Side-chain preferences of a minibinder against a HAD-IIIA family hydrolase

The target is a HAD-IIIA family hydrolase from Bacteroidota, possibly a single domain of the protein. The site is a mostly helical surface with a nonpolar patch bordered by charged residues. All structures and outcomes described here are model predictions, plausible but untested by experiment.

Target sequence: MSNYKNKLHQIKAFALDVDGVLTDGSVIATPDGDLIRSHYARDGYAIRKALEHGYCVAIITGATSPSVEKRYKLLGVTDIYMGALDKMPPFHQFCEKHNLDPSQVAYAGDDIPDIPPMLACGLGFCPSDAATEVRKIARYISPFPGGHGCARDIIEQVLKLHGKWYKGSEGLPENMLKTVSE

Starting binder, 91 residues: MSLIDVLERLVDALDDLASLTRTDDRSYRFNYWIDQFKDLSRRASAEERAAIQARVLEELARVKAESAGGSPEAYLYKKAIYLFFYYYLAA

Modelled complex:
């Protein structure tokens, strides 16, 4: 078994697909043609923690729904690539924008379009219910299914390894934490 | 071992991976050669990069021709992997 934990040390960024990763892949089609998704709050917490500690986070999705973009903007994500049928150009754009070597990126994908960036990055990982083809080439298969914590699984592991997961103002304002610790 | 030698190992591994049920042994072998490819490509010359791109395009054409009357899903899977090689060298 490949030891994916050796790849965690250099991770400075996360690139995440939406459907099948941050959601369970289902949508509710409304009569107006809208596509409603269920997003997982604990993944959202992890994304915000990463951003607070200086990690880069990208959303790279084939989805075009404005509600998807708005959700991740509200979490603080600025690197949102919508309508991405080919995932490699936005993956490279993300890396170039932030001076990231691809080995510094953990990429979460669940289906065949995710395979190229999953191979190019430092840690290509997937949810437990990812497509068979994706699981064959993933460096890590999360025990969590899409939309139920697979993104948080790796984000939490990276931040814990770097001593960042428990830092900050969890339940307390940042200025109060600095006053107490000083 | 040269970059083209590593690619040929990956081509062999990909055919096995695409034609068999999922096994952990095959995933580890494929990922090993992916790591070797990425390491060697960091030092690749322009001539080496061009040779790899030509070989990848040749394989894409072969796989497309072989999948005529076959499974389009198998073609899409192989195409995704060969697109990785193409884009990774173009960066």
């Amino acid at each position: 078994m490949s030891n994916y934990k050796n790849k965690l040390h250099q991770i400075k960024a996360f690139a995440l697909d939406v459907d099948g990763v941050l959601t369970d892949g289902s949508v509710i089609a409304t009569p107006d043609g809208d596509l409603i998704r269920s997003h997982y709050a604990r993944d959202g917490y992890a994304i915000r923690k990463a951003l607070e500690h200086g990690y880069c986070v990208a959303i790279i999705t084939g989805a075009t729904s404005p509600s998807v973009e708005k959700r991740y903007k509200l979490l603080g994500v600025t690197d949102i690539y919508m309508g991405a049928l080919d995932k490699m150009p936005p993956f490279h754009q993300f890396c170039e924008k932030h001076n990231l070597d691809p080995s510094q990126v953990a990429y979460a994908g669940d289906d065949i379009p995710d395979i190229p960036p999953m191979l190019a990055c430092g840690l290509g990982f997937c949810p437990s219910d990812a497509a068979t083809e994706v699981r064959k080439i993933a460096r890590y298969i999360s025990p969590f299914p899409g939309g139920h914590g697979c993104a948080r699984d790796i984000i939490e592991q990276v931040l814990k390894l770097h001593g960042k997961w428990y830092k900050g103002s969890e339940g307390l304002p940042e200025n109060m934490l600095k006053t107490v610790s000083e | 071992m040269s970059l083209i030698d590593v690619l040929e190992r990956l081509v062999d591994a990909l055919d096995d991976l695409a034609s068999l049920t999922r096994t952990d042994d095959r995933s580890y072998r494929f990922n090993y050669w992916i790591d070797q490819f990425k390491d060697l490509s960091r030092r690749a010359s322009a001539e080496e990069r061009a040779a790899i791109q030509a070989r990848v395009l040749e394989e894409l054409a072969r796989v497309k021709a072989e999948s005529a009357g076959g499974s389009p899903e198998a073609y899409l899977y192989k195409k995704a992997i060969y697109l990785f090689f193409y884009y990774y060298l173009a960066a």

The binder's helices 2 and 4 lie against target I115, P116, L119, A120 and I137, near target K7, D86, D101, K136 and R139. Mutations are always in the binder, and each variant is built from, and compared with, the best design so far.

The variant N31L, E47G, Y77F is predicted to bind more tightly and becomes the best design so far. In helix 2, L31 gives up a hydrogen bond to target R139 but still packs against it and reaches target I137. In helix 4, F77 keeps target I115 and E133 and also gains I137. G47 lies outside the interface. Better nonpolar coverage of target I137 may explain the gain, although no mutation is isolated.

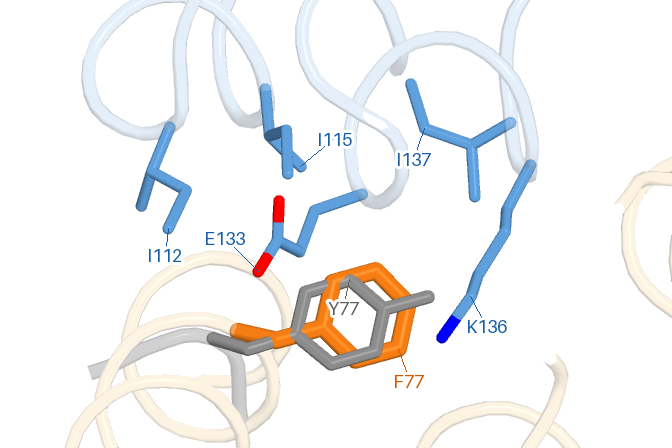
Y77F among target I115, E133 and I137, with the old side chain gray, the new one orange and target residues blue. Throughout, dashed lines are the polar contacts of just the one model drawn; some don't hold up in repeat predictions, and the text doesn't count them.

L31N, K38R, L76M is expected to be a much weaker binder. N31 trades packing on target I137 for hydrogen bonds to that residue's backbone and to R139. In helix 2, R38 loses lysine's hydrogen bond to the target L119 backbone and its packing on A120, while M76 in helix 4 only grazes target I112. The new polar contacts apparently cannot compensate.

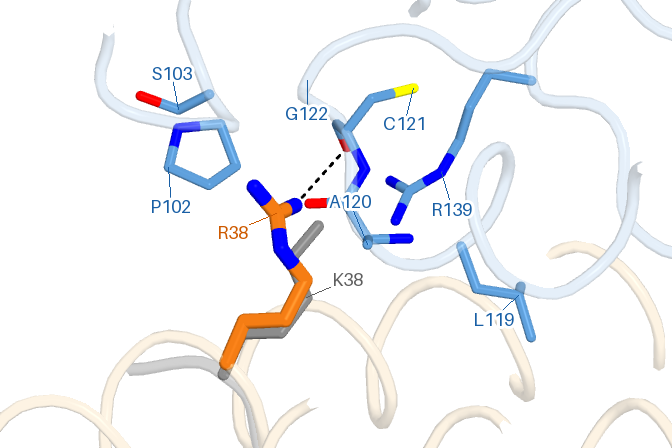
K38R beside target L119, A120, C121 and R139.

With L17W, S19E and F77H, the design ranks worse. In helix 1, W17 packs on target K136 and I137 but loses a backbone hydrogen bond to K136, and E19 makes no lasting contact. The smaller, more polar H77 retains only target E133, leaving I115 and I137.

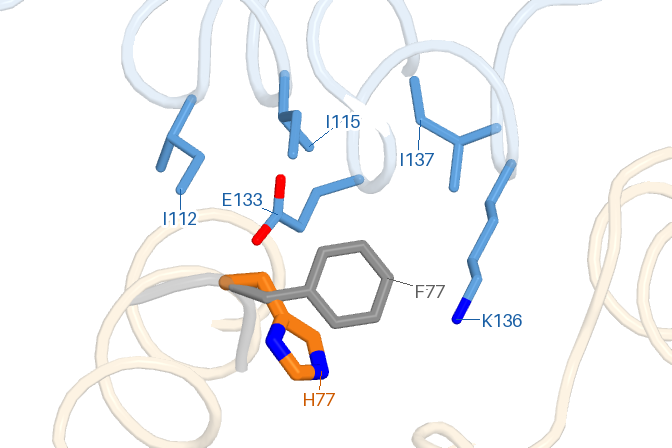
F77H near target I115, E133 and I137.

The predicted effect of Y28R with D35Q, both in helix 2, is negative. Position 28 contacts target M1 as before. Q35 replaces salt bridges to target K7 and R139 with hydrogen bonds, suggesting that these basic residues favor a charged partner.

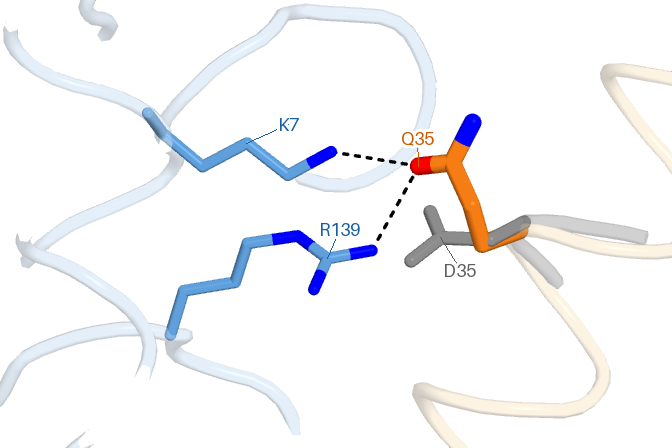
D35Q facing target K7 and R139.

L20G with Y88Q is predicted to be beneficial, and both are carried forward. The loop residue G20 keeps its hydrogen bond to target K136, which needs only backbone, while Q88 in helix 4 loses contact with target A120. Elsewhere, binder R22 engages target K136 and the R135 backbone, and binder I34 packs on target L119. The gain may come from these indirect adjustments.

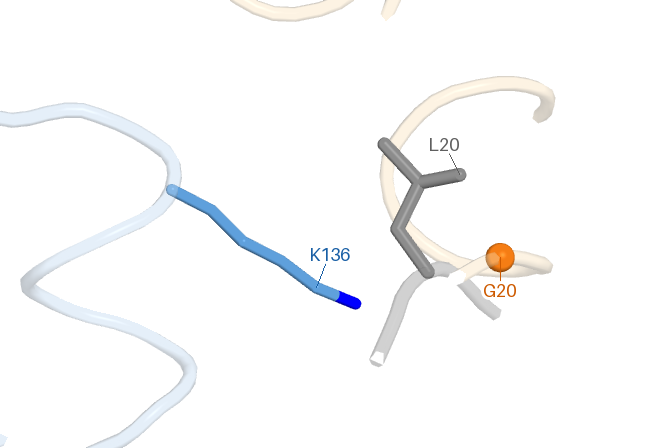
L20G next to target K136.

The pair T23D, Y28Q is predicted to be neutral and is not retained. Loop position 23 has no stable target contact before or after, and Q28 merely brushes target S2 and N3.

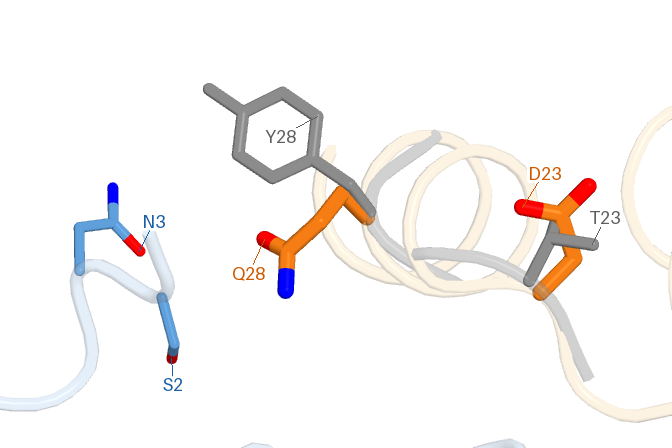
Y28Q and T23D, shown with target S2 and N3.

G20Y with R22Y ranks about the same, leaving the best design so far unchanged. Y20 preserves the backbone hydrogen bond to target K136, whereas Y22 loses arginine's contacts with target R135 and K136. This loop seems tolerant of very different side chains.

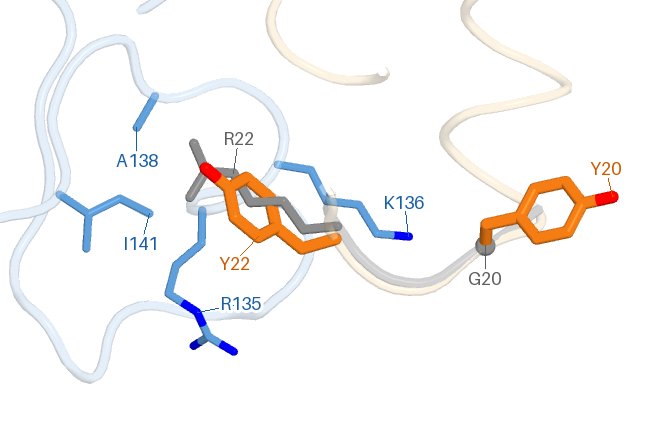
R22Y and G20Y near target R135 and K136.

For L17I with L76F, predicted binding is essentially unchanged, and neither is kept. I17 holds the backbone hydrogen bond to target K136 without leucine's packing, and F76 remains at the fringe of target I112. Binder L31 loses contact with target I137 at no evident cost, so that contact alone may not explain leucine's apparent value.

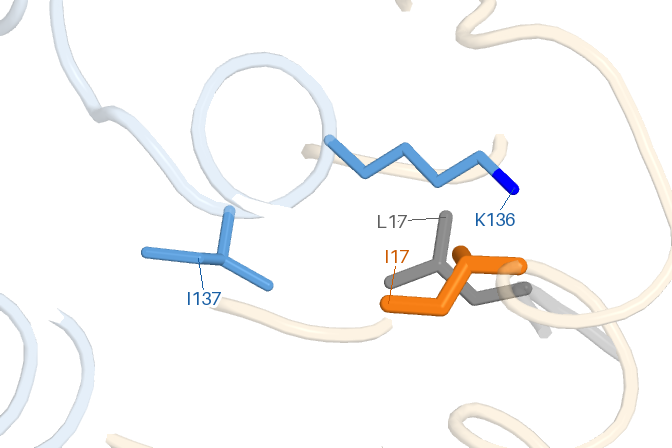
L17I beside target K136 and I137.

R22E, Y32N, R62Q, I81V ranks better and is the new best design so far. E22 packs on target R135 and K136, and V81 in helix 4 keeps isoleucine's contact with target L119. Positions 32 and 62 have no stable target contacts, and binder D35 loses its salt bridge to target K7. The contacts do not clearly explain the gain, though a negative charge beside basic residues could help, even without a salt bridge.

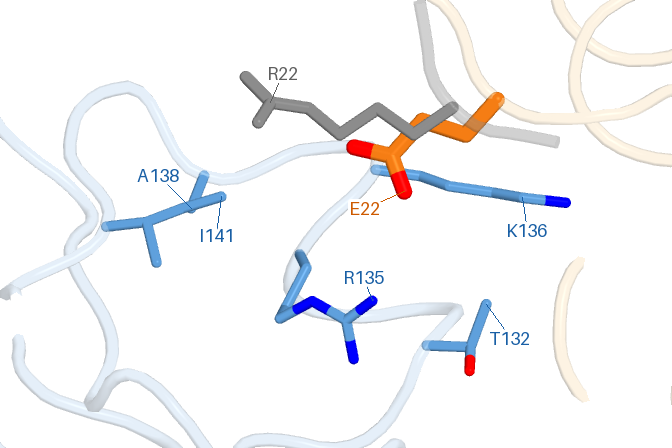
R22E near target R135 and K136.

D35P, E73W, A80K, L83K is predicted to be strongly deleterious, and no reliable binding mode emerges. Previously, D35 paired with target R139, while in helix 4 E73 skimmed target E133, A80 sat on I115 and L83 on P116. Proline may disrupt helix 2, and the lysines bring charge to a nonpolar surface.

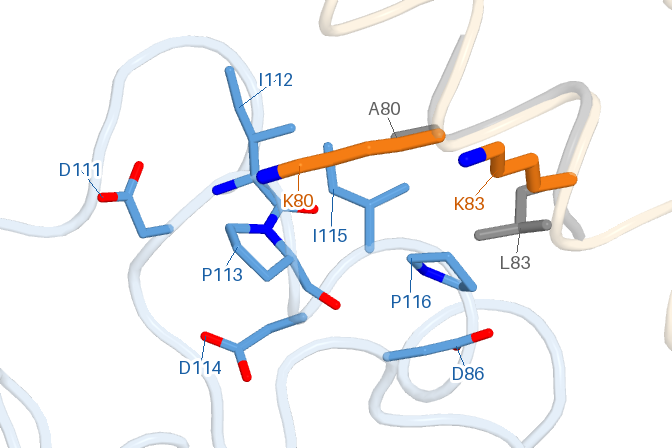
A80K and L83K near target D86, I115 and P116, with the variant superposed on the earlier design's pose.

Y28W, L76V, F77I, A80D is predicted to bind far more weakly. W28 and V76 gain packing on target R139 and I112, respectively, but I77 keeps only E133, losing I115, K136 and I137. D80 leaves target I115 for I112 and P116. Losing the aromatic ring and placing a carboxylate among nonpolar groups are both plausible costs.

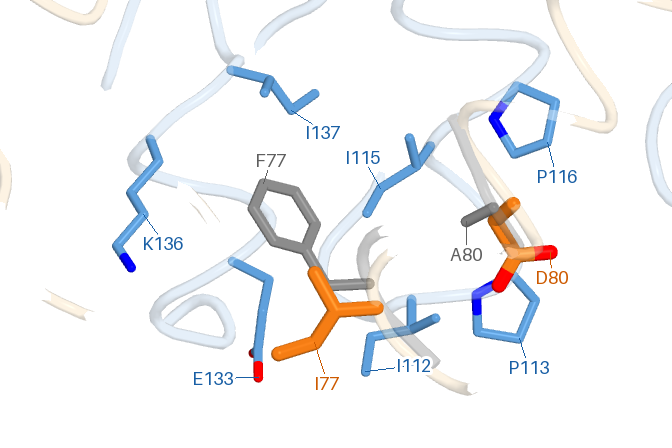
F77I and A80D among target I112, I115, P116 and I137.

The combination L17F, L31F, I34S, F84L ranks much worse, and the binder shifts on the target. F17 retains little contact with target K136, and F31 exchanges target I137 for N3. S34 in helix 2 leaves target L119, and L84 in helix 4 leaves P116, L119 and A120. Binder S27 and F30 also lose their contacts. The smaller residues at 34 and 84 probably underfill the center of the interface.

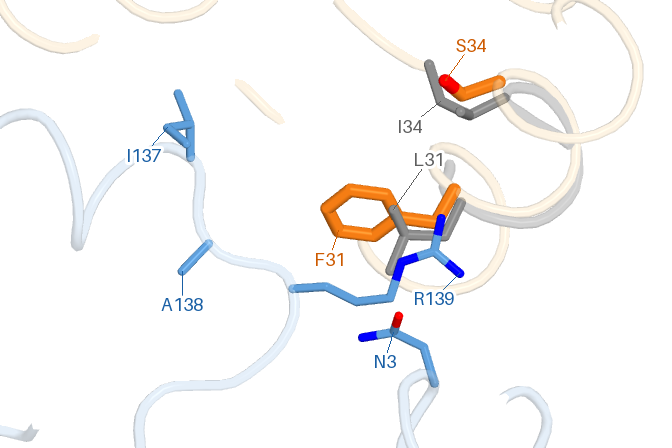
L31F and I34S with target N3, I137 and R139, the old binder being superposed on the new pose.

F77H with L83K is expected to be a weaker binder. K83 still packs on target P116 and adds a salt bridge to D86, but H77 again loses target I115 and I137. Both variants containing H77 rank worse, which points to a preference for a nonpolar ring.

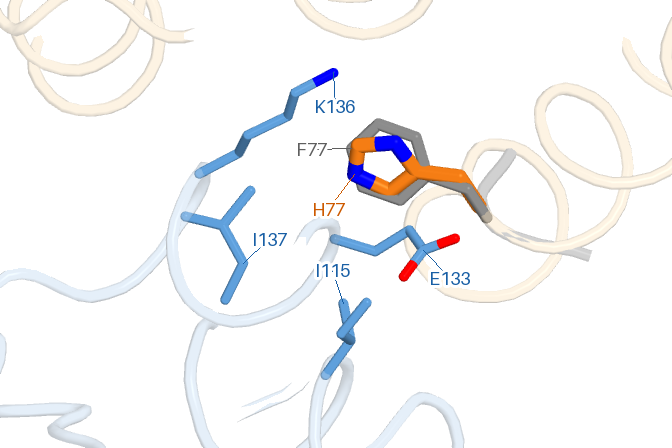
F77H with target I115, E133, K136 and I137.

For L31K, K38R, V81L and F84N, the predicted effect is strongly negative, and the binder cannot be placed with confidence. K31 puts positive charge where leucine met target I137 and R139, and N84 removes the ring covering target P116, L119 and A120. R38 and L81 also alter side chains that met target L119, so the cause cannot be assigned.

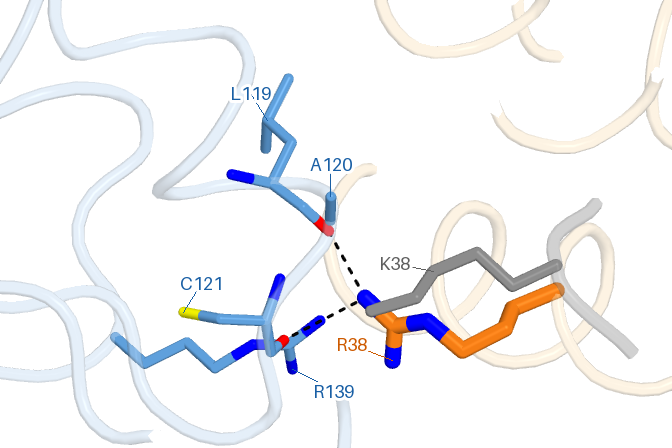
K38R shown with target L119, A120, C121 and R139.

V81A with F84L ranks far worse and gives no dependable pose. Both mutations shrink side chains that covered target L119, and F84 also covered P116 and A120. Since the replacements are still nonpolar, size and shape appear to matter here.

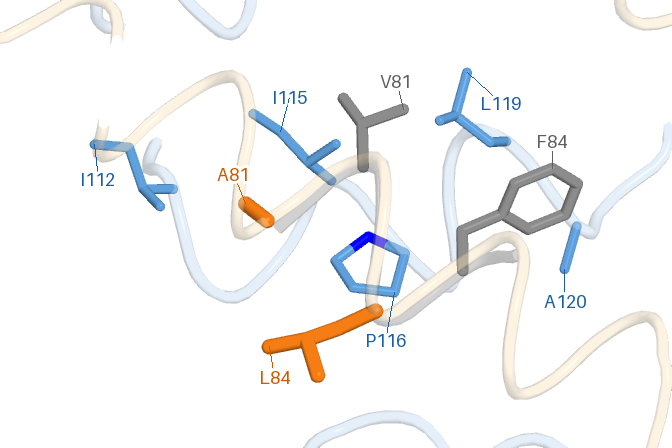
F84L and V81A near target P116, L119 and A120, with the variant superposed on the earlier design's pose.

L31N, D35E, L76M, F77Y is predicted to bind much more weakly. E35 forms salt bridges with target K7 as well as R139, and M76 stays marginal to target I112. However, N31 swaps packing on target I137 for a hydrogen bond to its backbone, Y77 loses I137, and binder K38 loses its hydrogen bond to target A120. Restoring the starting residues at 31 and 77 probably contributes, consistent with the first variant.

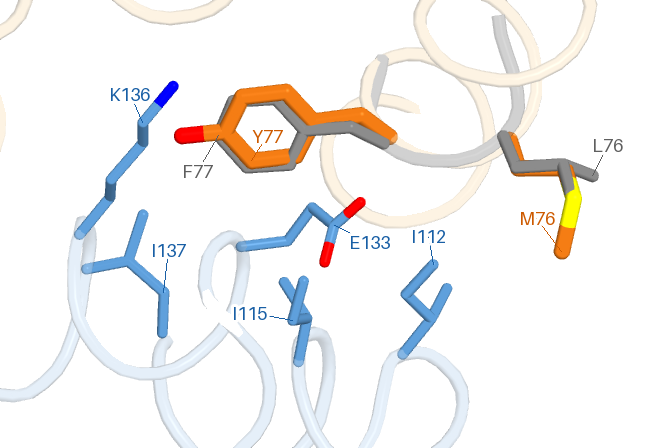
F77Y and L76M near target I112, I115 and I137.

Y28Q, F30M, Y87R is predicted to be highly deleterious. Q28 remains peripheral, while M30 in helix 2 loses target I137. In helix 4, R87 turns a hydrogen bond with target D86 into a salt bridge and keeps M88, but loses packing on D86 and H92. Binder I34 and L83 lose their contacts too. Y28Q appeared earlier in a neutral variant, so the lost aromatic rings are the likelier cause.

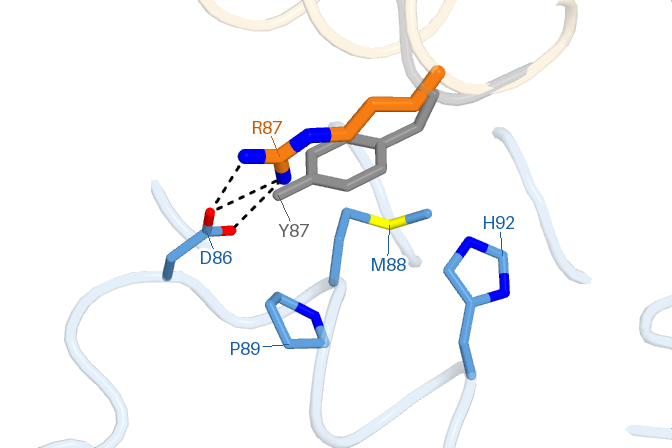
Y87R among target D86, M88, P89 and H92.

The best design overall carries L20G, R22E, N31L, Y32N, E47G, R62Q, Y77F, I81V and Y88Q. It ranks far better than the start and has a confidently predicted interface.

Final sequence: MSLIDVLERLVDALDDLASGTETDDRSYRFLNWIDQFKDLSRRASAGERAAIQARVLEELAQVKAESAGGSPEAYLFKKAVYLFFYYQLAA

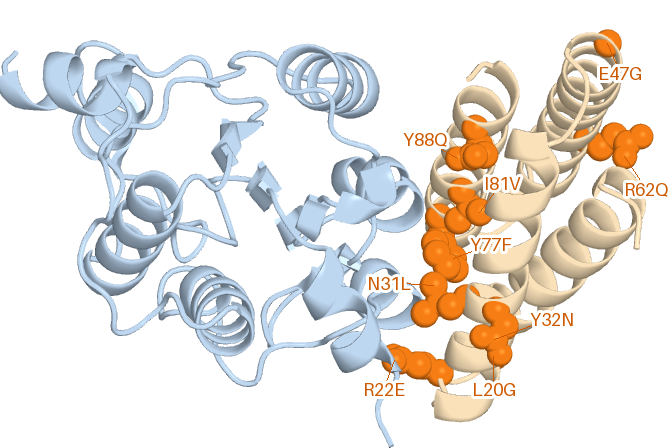
The final complex, with the target pale blue, the binder pale orange and side chains that differ from the start as orange spheres.

The predictions favor close nonpolar coverage of this target, though the evidence comes from combined mutations. On the binder, that means F84, I34 and valine or isoleucine at 81 around target L119; F77, F30 and L31 around target I137; and A80 and L83 against target I115 and P116. At the rim, the favored design pairs an acidic residue at 35 with target R139, K38 with the backbone of target L119 to C121, R42 with target D101, and Y87 with target D86, M88 and H92. Binder L17 and S27 hydrogen-bond to target K136, while binder positions 20, 22, 23 and 28 appear more permissive. The predictions argue against shrinking 34 or 84, replacing the phenyl ring at 77, placing charge at 80, or trading nonpolar packing for extra hydrogen bonds and salt bridges.